# Mutating a nanobody against HicA, one variant at a time

Target, HicA protein from an uncultured Gammaproteobacteria bacterium: MNNKQRKILKKIMTTPALASVEFDEVVKCMVAMGCDFKQGEGSRVAFIIGSEVLVIHKPHPNKELKRYAVKQLQLFIKQTEDFL

Starting nanobody (VHH): QVQLQESGGGLVQAGGSLRLSCAASGNIYSGVSMGWYRQAPGKERELVASIYITDGTKYADSVKGRFTISRDNAKNTVYLQMNSLKPEDTAVYYCAAPDNSSRRRSISNPESAGYWGQGTQVTVSS

Predicted starting complex, target first:
């Protein structure tokens, strides 16, 4: 994980959740932290760490995740930090 | 390959302080999770403190309020500031880092930590 990705991680973890978090940057950041990423049906995507799974919808047409999806991501990262 | 080198151990009187360093080199990512373990004679290795990729920290109950883990990502170095040392803190202190090739390991489990340093002795006299 490089310095750019660390900045994205800090942005993801900002409370309250930001509206400016871009999906493509999240994917790169999560994969750099050792998370598996899988494309599901339709707009569904999954982040997988060990036995823990987060399913969210890829934003479209916007680049940014909705605040509630960012909040789900924050919880997932906190729940799985021992594996990162 | 990842190499971890601990330093800063030594002999200190009870109530004293030491600062341990763990320098990481080789094929390791900046800001990965790292942990400090200790092993006293005749005892199993135990997790003392951990710092996560989120900069979150955790501590063993026996050291809370006395020890502080921190890091300098530019130097790939993790620190353990140990204050108010007790004779019970006497141990060899090891740093550990995850092996990025295994996605099912936990830094909190010594059986699944990927890389270890050689250790630094801390001796606290009464």
């Amino acid at each position: 994980m490089n310095n750019k990705q660390r900045k994205i991680l800090k942005k993801i973890m900002t409370t309250p959740a930001l509206a400016s978090v871009e999906f493509d940057e999240v994917v790169k950041c999560m994969v750099a932290m050792g998370c598996d990423f899988k494309q599901g049906e339709g707009s569904r995507v999954a982040f997988i760490i060990g036995s823990e799974v987060l399913v969210i919808h890829k934003p479209h047409p916007n680049k940014e995740l909705k605040r509630y999806a960012v909040k789900q991501l924050q919880l997932f990262i906190k729940q799985t930090e021992d594996f990162l | 390959q990842v190499q971890l080198q601990e330093s800063g151990g030594g002999l200190v009187q009870a109530g004293g302080s030491l600062r341990l360093s763990c320098a990481a080199s080789g094929n390791i990512y900046s800001g990965v999770s790292m942990g400090w373990y200790r092993q006293a004679p005749g005892k199993e290795r135990e997790l003392v403190a951990s710092i996560y990729i989120t900069d979150g920290t955790k501590y063993a109950d026996s050291v809370k309020g006395r020890f502080t883990i921190s890091r300098d990502n530019a130097k790939n170095t993790v620190y353990l500031q140990m204050n108010s040392l007790k004779p019970e803190d006497t141990a060899v202190y090891y740093c550990a880092a995850p092996d990025n090739s295994s996605r099912r390991r936990s830094i909190s489990n010594p059986e699944s930590a990927g890389y270890w340093g050689q250790g630094t002795q801390v001796t606290v006299s009464s």

The site combined the target's helical residues Arg6, Leu9, Ala32, Met33, Ile77, Glu81, Asp82 and Phe83 with Asp36 on a strand and Met1, Gly34 and the terminal Leu84 in loops. The nanobody met it through all three binding loops: CDR1 near the target's N-terminus and Leu84, CDR2 across the hydrophobic residues and Glu81, and CDR3 along Asp82, Phe83 and Asp36.

All structures and binding effects here are model predictions, and experiments might show otherwise. Numbering is sequential along each chain rather than antibody-specific. Every mutation was made in the nanobody, on the running best, initially the starting design.

## 1. Positions 33 and 103

In the variant with serine 33 to phenylalanine and arginine 103 to threonine, the predicted interaction was greatly weakened. Ser33 in CDR1 had hydrogen-bonded to the target's Leu84 backbone, while Arg103 in CDR3 had bonded to target Gly34 and formed a salt bridge with Asp36. Phenylalanine cannot replace that hydroxyl, nor threonine that charge, but the variant could not be placed reliably, leaving the cause open.

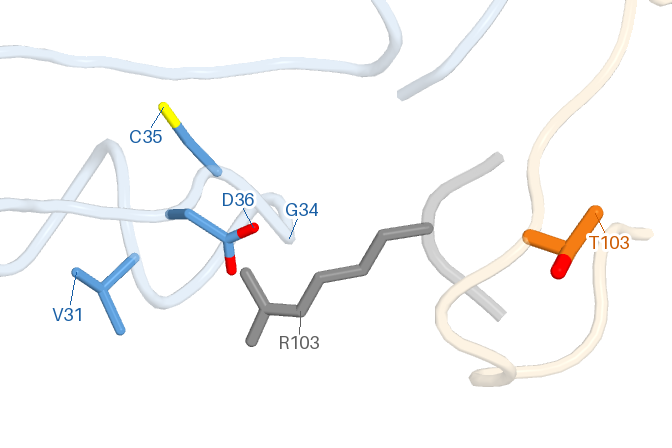
Arginine 103 to threonine, overlaid on the earlier pose near target Gly34 and Asp36, with the old side chain gray, the new orange and the target blue. These views use one predicted model apiece and draw its polar contacts as dashes; the text goes by what most predictions agree on, which may be fewer bonds.

## 2. Positions 31 and 103

With glycine 31 to tryptophan and arginine 103 to valine in place, predicted binding fell. Gly31 in CDR1 had made a backbone hydrogen bond to target Arg6. A large ring might disturb that approach, and valine cannot form a salt bridge, though no dependable pose emerged to test either idea.

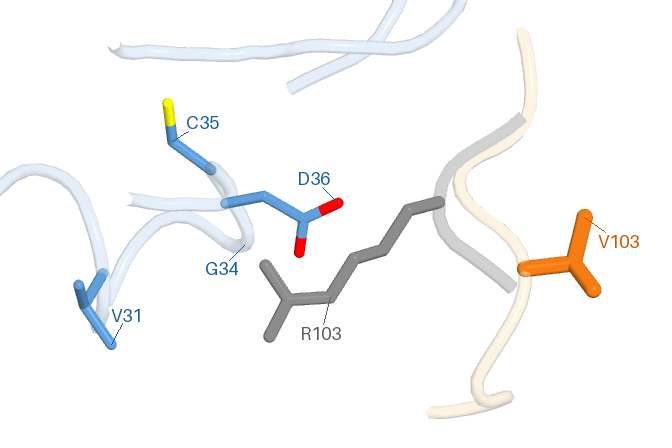
Arginine 103 to valine, near target Gly34 and Asp36.

## 3. Positions 53 and 103

For isoleucine 53 to valine with arginine 103 to serine, predicted binding was essentially unchanged relative to the running best. The shorter Val53 in CDR2 still rested against target Leu9, Met33 and Leu84, but lost Met1 and the backbone bond to Arg6, which gained a bond from binder Ser30. Ser103 made no lasting contact. Arg103 thus seemed dispensable, casting suspicion on the earlier mutations at 31 and 33.

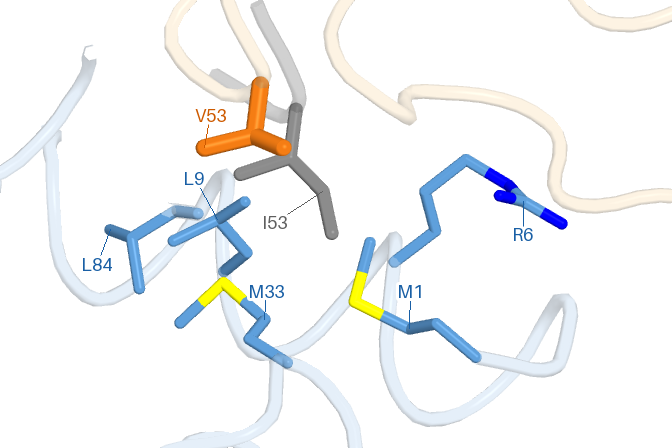
Isoleucine 53 to valine, among target Met1, Arg6, Leu9, Met33 and Leu84.

## 4. Position 52

Following tyrosine 52 to lysine, predicted affinity decreased. Tyr52 in CDR2 had lain against target Glu81 and Asp82, hydrogen-bonding to the latter. A positive charge looks well matched to those acids, yet the modelled placement became uncertain. The ring's broad surface may have mattered more than charge.

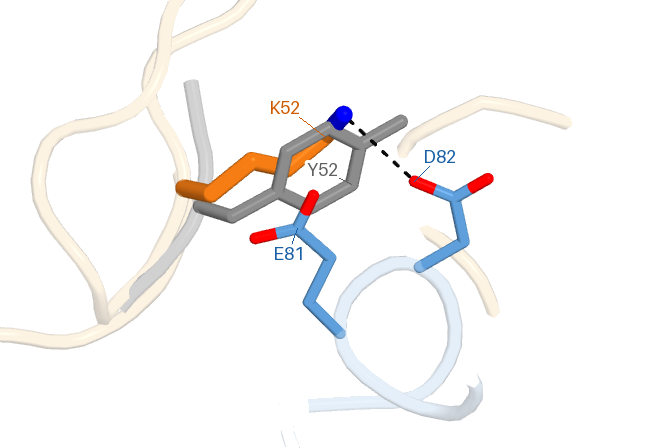
Tyrosine 52 to lysine, beside target Glu81 and Asp82.

## 5. Positions 29 and 102

In the variant with tyrosine 29 to phenylalanine and serine 102 to arginine, the predicted interaction was preserved. Phe29 in CDR1 leaned on target Met1 as tyrosine had, suggesting the hydroxyl was unnecessary. Neither residue at 102, in CDR3, consistently reached the target.

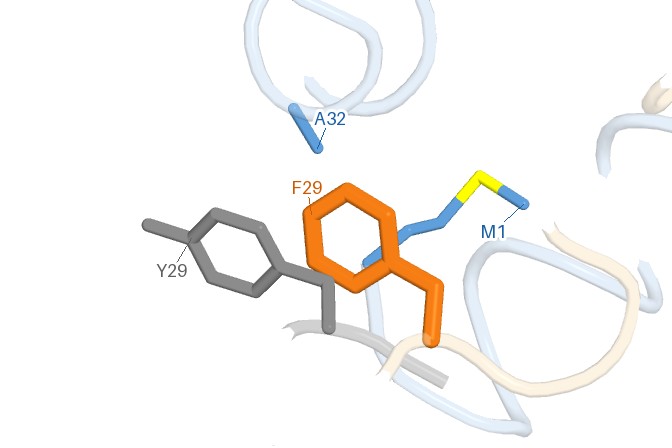
Tyrosine 29 to phenylalanine, near target Met1 and Ala32.

## 6. Positions 52 and 54

With tyrosine 52 to aspartate and threonine 54 to glycine in place, predicted binding fell sharply. The pair put a negative charge where the ring had met the target's acids and removed the hydroxyl bonded to target Glu81. Repulsion and lost contact were both plausible, but the pose was too uncertain to confirm them.

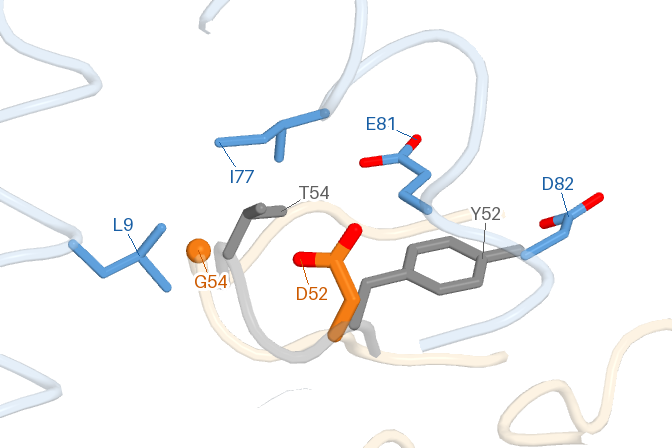
Tyrosine 52 to aspartate and threonine 54 to glycine, overlaid on the earlier pose near target Glu81 and Asp82.

## 7. Positions 33 and 100

For serine 33 to asparagine with asparagine 100 to arginine, predicted binding improved, and both mutations were carried forward. Serine had bonded only to the target's Leu84 backbone, whereas Asn33 also reached the backbones of Glu81 and Asp82. Position 100 in CDR3, previously unengaged, now bonded to the backbone of target Met33 and Leu84.

Longer hydrogen-bond donors plausibly suited the exposed carbonyls around these helix ends, although neither mutation was tested alone. The gain came despite losing Arg103's salt bridge and Tyr52's hydrogen bond.

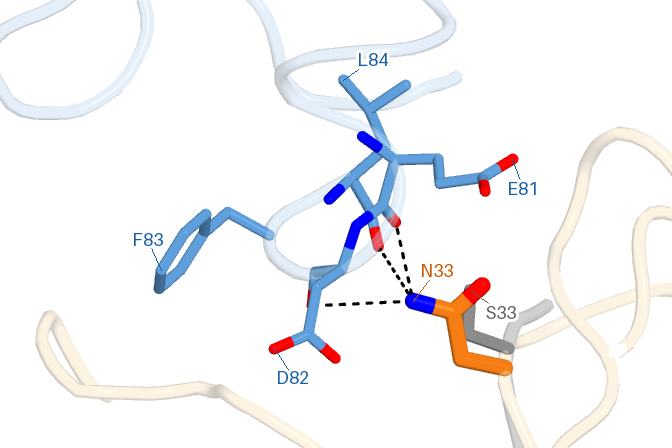
Serine 33 to asparagine, beside target Glu81 through Leu84.

## 8. Position 52

Following tyrosine 52 to asparagine, predicted affinity decreased steeply, with no trustworthy pose. In the running best, Tyr52 had covered target Glu81 and Asp82 without hydrogen-bonding to them. Since positive, negative and neutral replacements had all fared worse, the ring's packing was probably its main contribution.

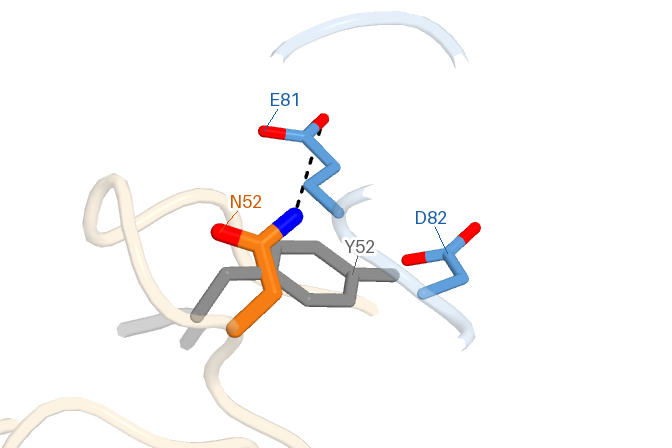
Tyrosine 52 to asparagine, beside target Glu81 and Asp82.

## 9. Position 30

In the serine 30 to asparagine variant, the predicted interaction was preserved. This CDR1 residue had grazed target Met1 and Arg6, and now grazed Asn3 and Arg6. Exchanging small polar groups at the rim apparently mattered little.

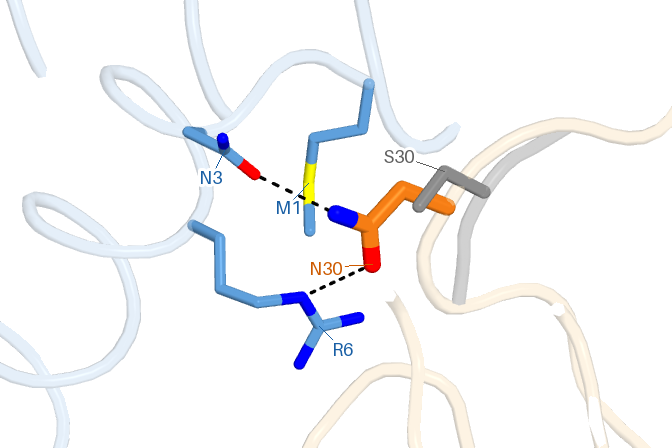
Serine 30 to asparagine, near target Met1, Asn3 and Arg6.

## 10. Positions 53 and 106

With isoleucine 53 to valine and serine 106 to tyrosine in place, predicted binding fell. Val53 again lost target Met1 and Arg6. Tyr106 in CDR3 lay against target Asp82 and Phe83 but lacked serine's hydrogen bond to Asp82, and binder Asn33, Ile107 and Ser108 also lost bonds to that residue. Valine had been tolerated before, so the bulky tyrosine was the likelier cause.

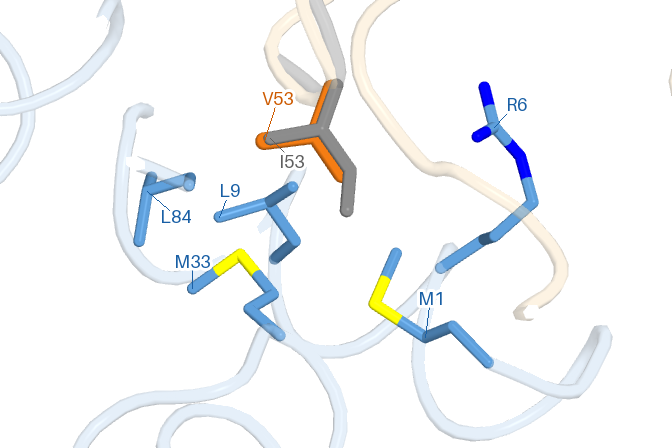
Isoleucine 53 to valine, among target Met1, Arg6, Met33 and Leu84.

## 11. Positions 31 and 108

For glycine 31 to phenylalanine with serine 108 to proline, predicted binding was much weakened relative to the running best. Phe31, like glycine, only brushed target Arg6. Ser108 in CDR3 had held target Asp82 through both backbone and side chain; proline, lacking an amide hydrogen and a hydroxyl, let go. Binder Asn33 and Ser106 lost their Asp82 bonds too. This implicated proline without clearing phenylalanine.

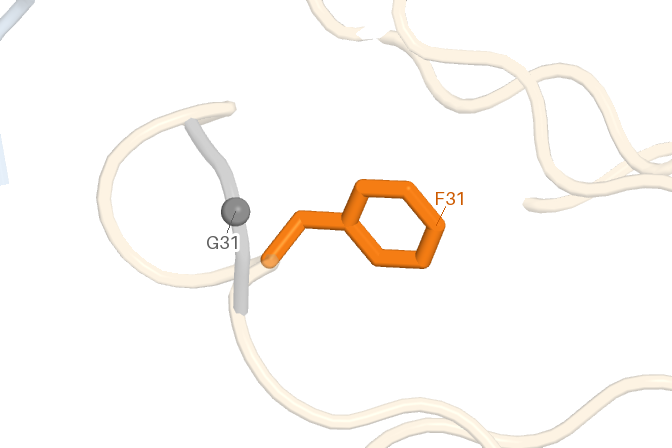
Glycine 31 to phenylalanine, with the old binder overlaid on the new pose and no target residue near enough to draw.

## 12. Positions 33 and 100

Following asparagine 33 to histidine and arginine 100 to phenylalanine, predicted affinity decreased greatly. His33 kept the backbone bond to target Asp82 but lost those to Glu81 and Leu84, while Phe100 made no persistent contact. Binder Thr54, Ser106 and Ile107 also lost hydrogen bonds. Together, the rings seemed poor substitutes for flexible donors.

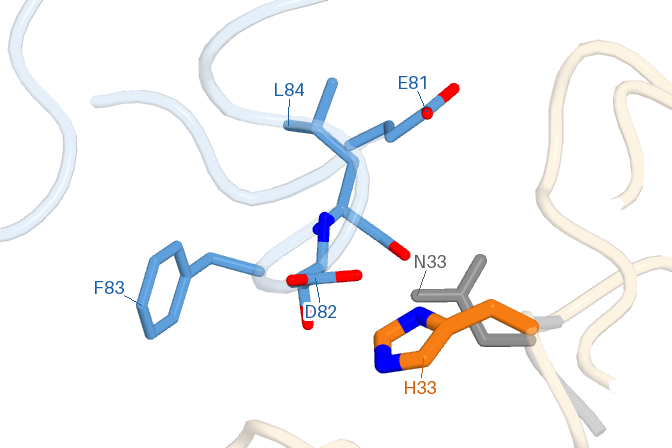
Asparagine 33 to histidine, beside target Glu81 through Leu84.

## 13. Position 112

In the serine 112 to leucine variant, the predicted interaction was strengthened, and this became the running best. Neither side chain at this CDR3 position steadily touched the target, so direct contacts did not explain the gain. Binder Arg103 regained its salt bridge to target Asp36, and Ile107 bonded backbone to backbone with Asp82, though Asn33 lost its Asp82 bond. Leucine may have influenced the loop's shape.

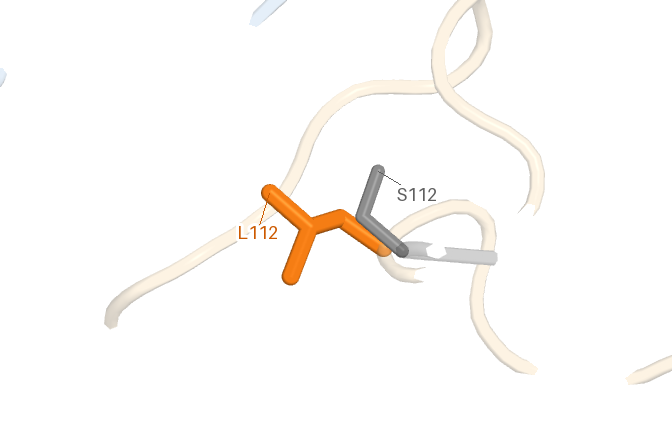
Serine 112 to leucine, with no target residue near enough to draw.

## 14. Position 98

With proline 98 to histidine in place, predicted binding fell. Proline, early in CDR3, had only skimmed target Leu84; histidine bonded to its backbone and pressed against Phe83. However, binder Arg100 lost its bond to target Met33, and Arg103 its salt bridge. The new contacts may have come at the cost of a loop shape that proline supported.

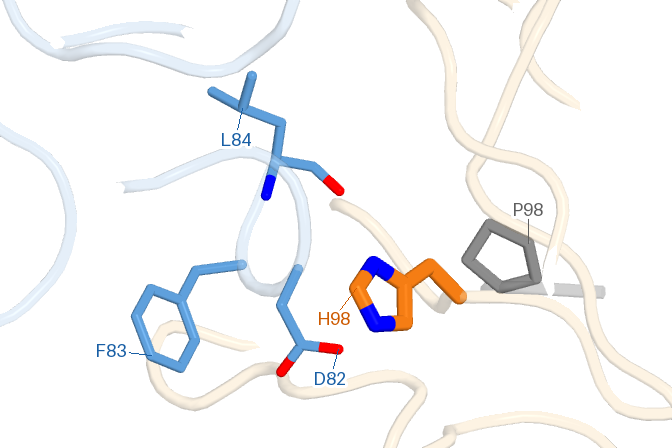
Proline 98 to histidine, near target Asp82, Phe83 and Leu84.

## 15. Positions 53 and 56

For isoleucine 53 to valine with glycine 56 to serine, predicted binding was about level with the running best. Val53 kept target Met33 and gained Leu9, but lost Met1, Leu84 and the Arg6 bond. Ser56 in CDR2 added a hydrogen bond to target Glu81 where glycine had no stable contact. Gains and losses may have cancelled, and neither mutation was kept.

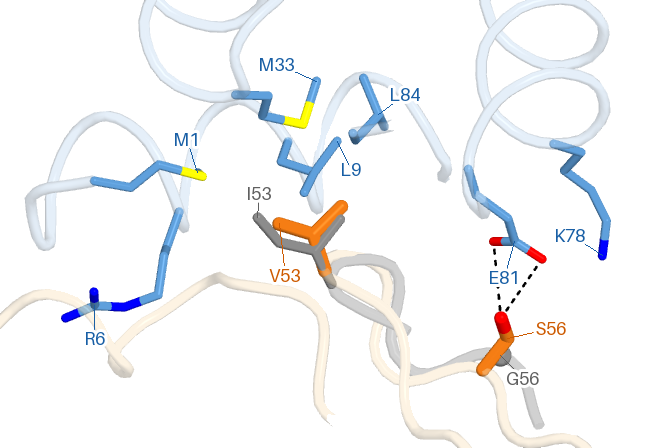
Isoleucine 53 to valine and glycine 56 to serine, near target Leu9, Met33, Glu81 and Leu84.

## 16. Positions 56 and 98

Following glycine 56 to tryptophan and proline 98 to phenylalanine, predicted affinity decreased markedly. Both original residues had made little or no target contact, and the variant had no reliable placement. Large rings may have crowded or reshaped the loops, consistent with histidine's result at 98.

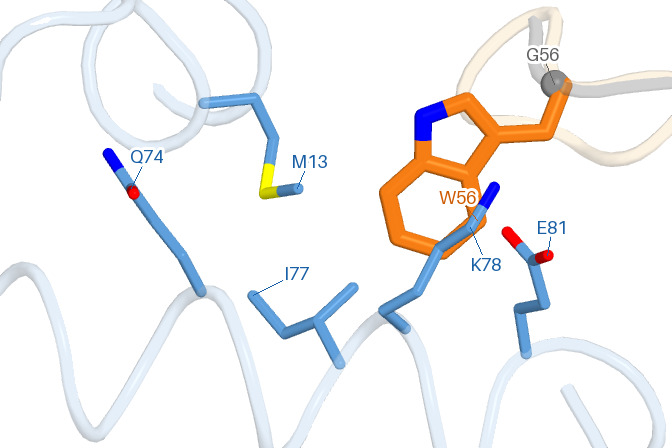
Glycine 56 to tryptophan, overlaid on the earlier pose near target Ile77, Lys78 and Glu81.

## 17. Position 29

In the tyrosine 29 to arginine variant, the predicted interaction was preserved. Both residues made only glancing contact with target Met1, which probably explained this position's tolerance. The running best stood.

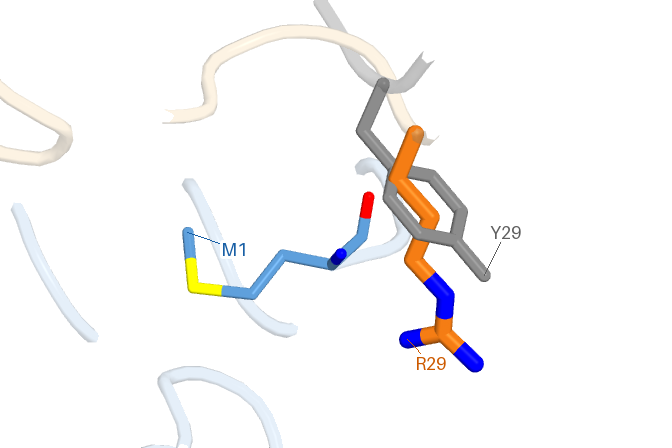
Tyrosine 29 to arginine, near target Met1.

## The resulting design

The best design overall was variant 13: QVQLQESGGGLVQAGGSLRLSCAASGNIYSGVNMGWYRQAPGKERELVASIYITDGTKYADSVKGRFTISRDNAKNTVYLQMNSLKPEDTAVYYCAAPDRSSRRRSISNPELAGYWGQGTQVTVSS

It carried serine 33 to asparagine, asparagine 100 to arginine and serine 112 to leucine. Its predicted binding was far better than the start's, with moderate confidence in the modelled interface.

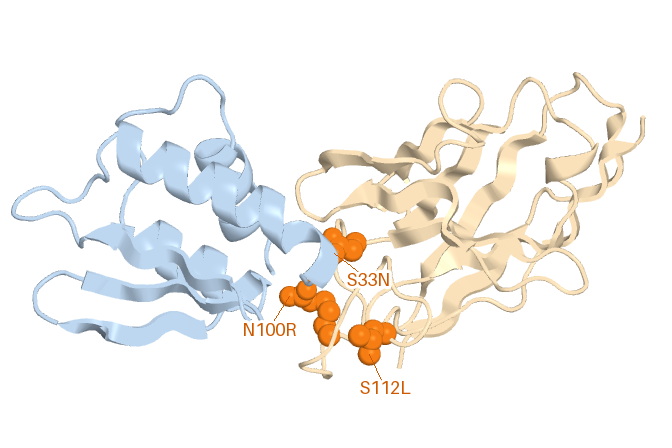
The final complex, with the target pale blue, the binder pale orange and side chains that differ from the start as orange spheres.

## What HicA wants from a binder

The predictions favored hydrogen-bond donors facing the target's exposed backbone: binder Asn33 toward Glu81 and Leu84, and Arg100 toward Ala32 and Met33. They favored small hydroxyl side chains beside the target's acids, with binder Thr54 at Glu81 and Ser106 and Ser108 at Asp82, supported by Ile107's backbone.

Packing called for the ring of binder Tyr52 over target Glu81 and Asp82, and a branched aliphatic residue at 53 against target Met33 and its hydrophobic neighbors. Binder Leu112 helped, apparently indirectly, while positions 29, 30 and 102 were tolerant and Arg103's salt bridge seemed optional.

The predictions argued against replacing binder Tyr52 with polar or charged residues, or Pro98 with a ring such as histidine's. Variants with aromatic residues at 31, 33, 56, 100 or 106, or proline at 108, also fared worse, although each carried a second mutation that could share the blame.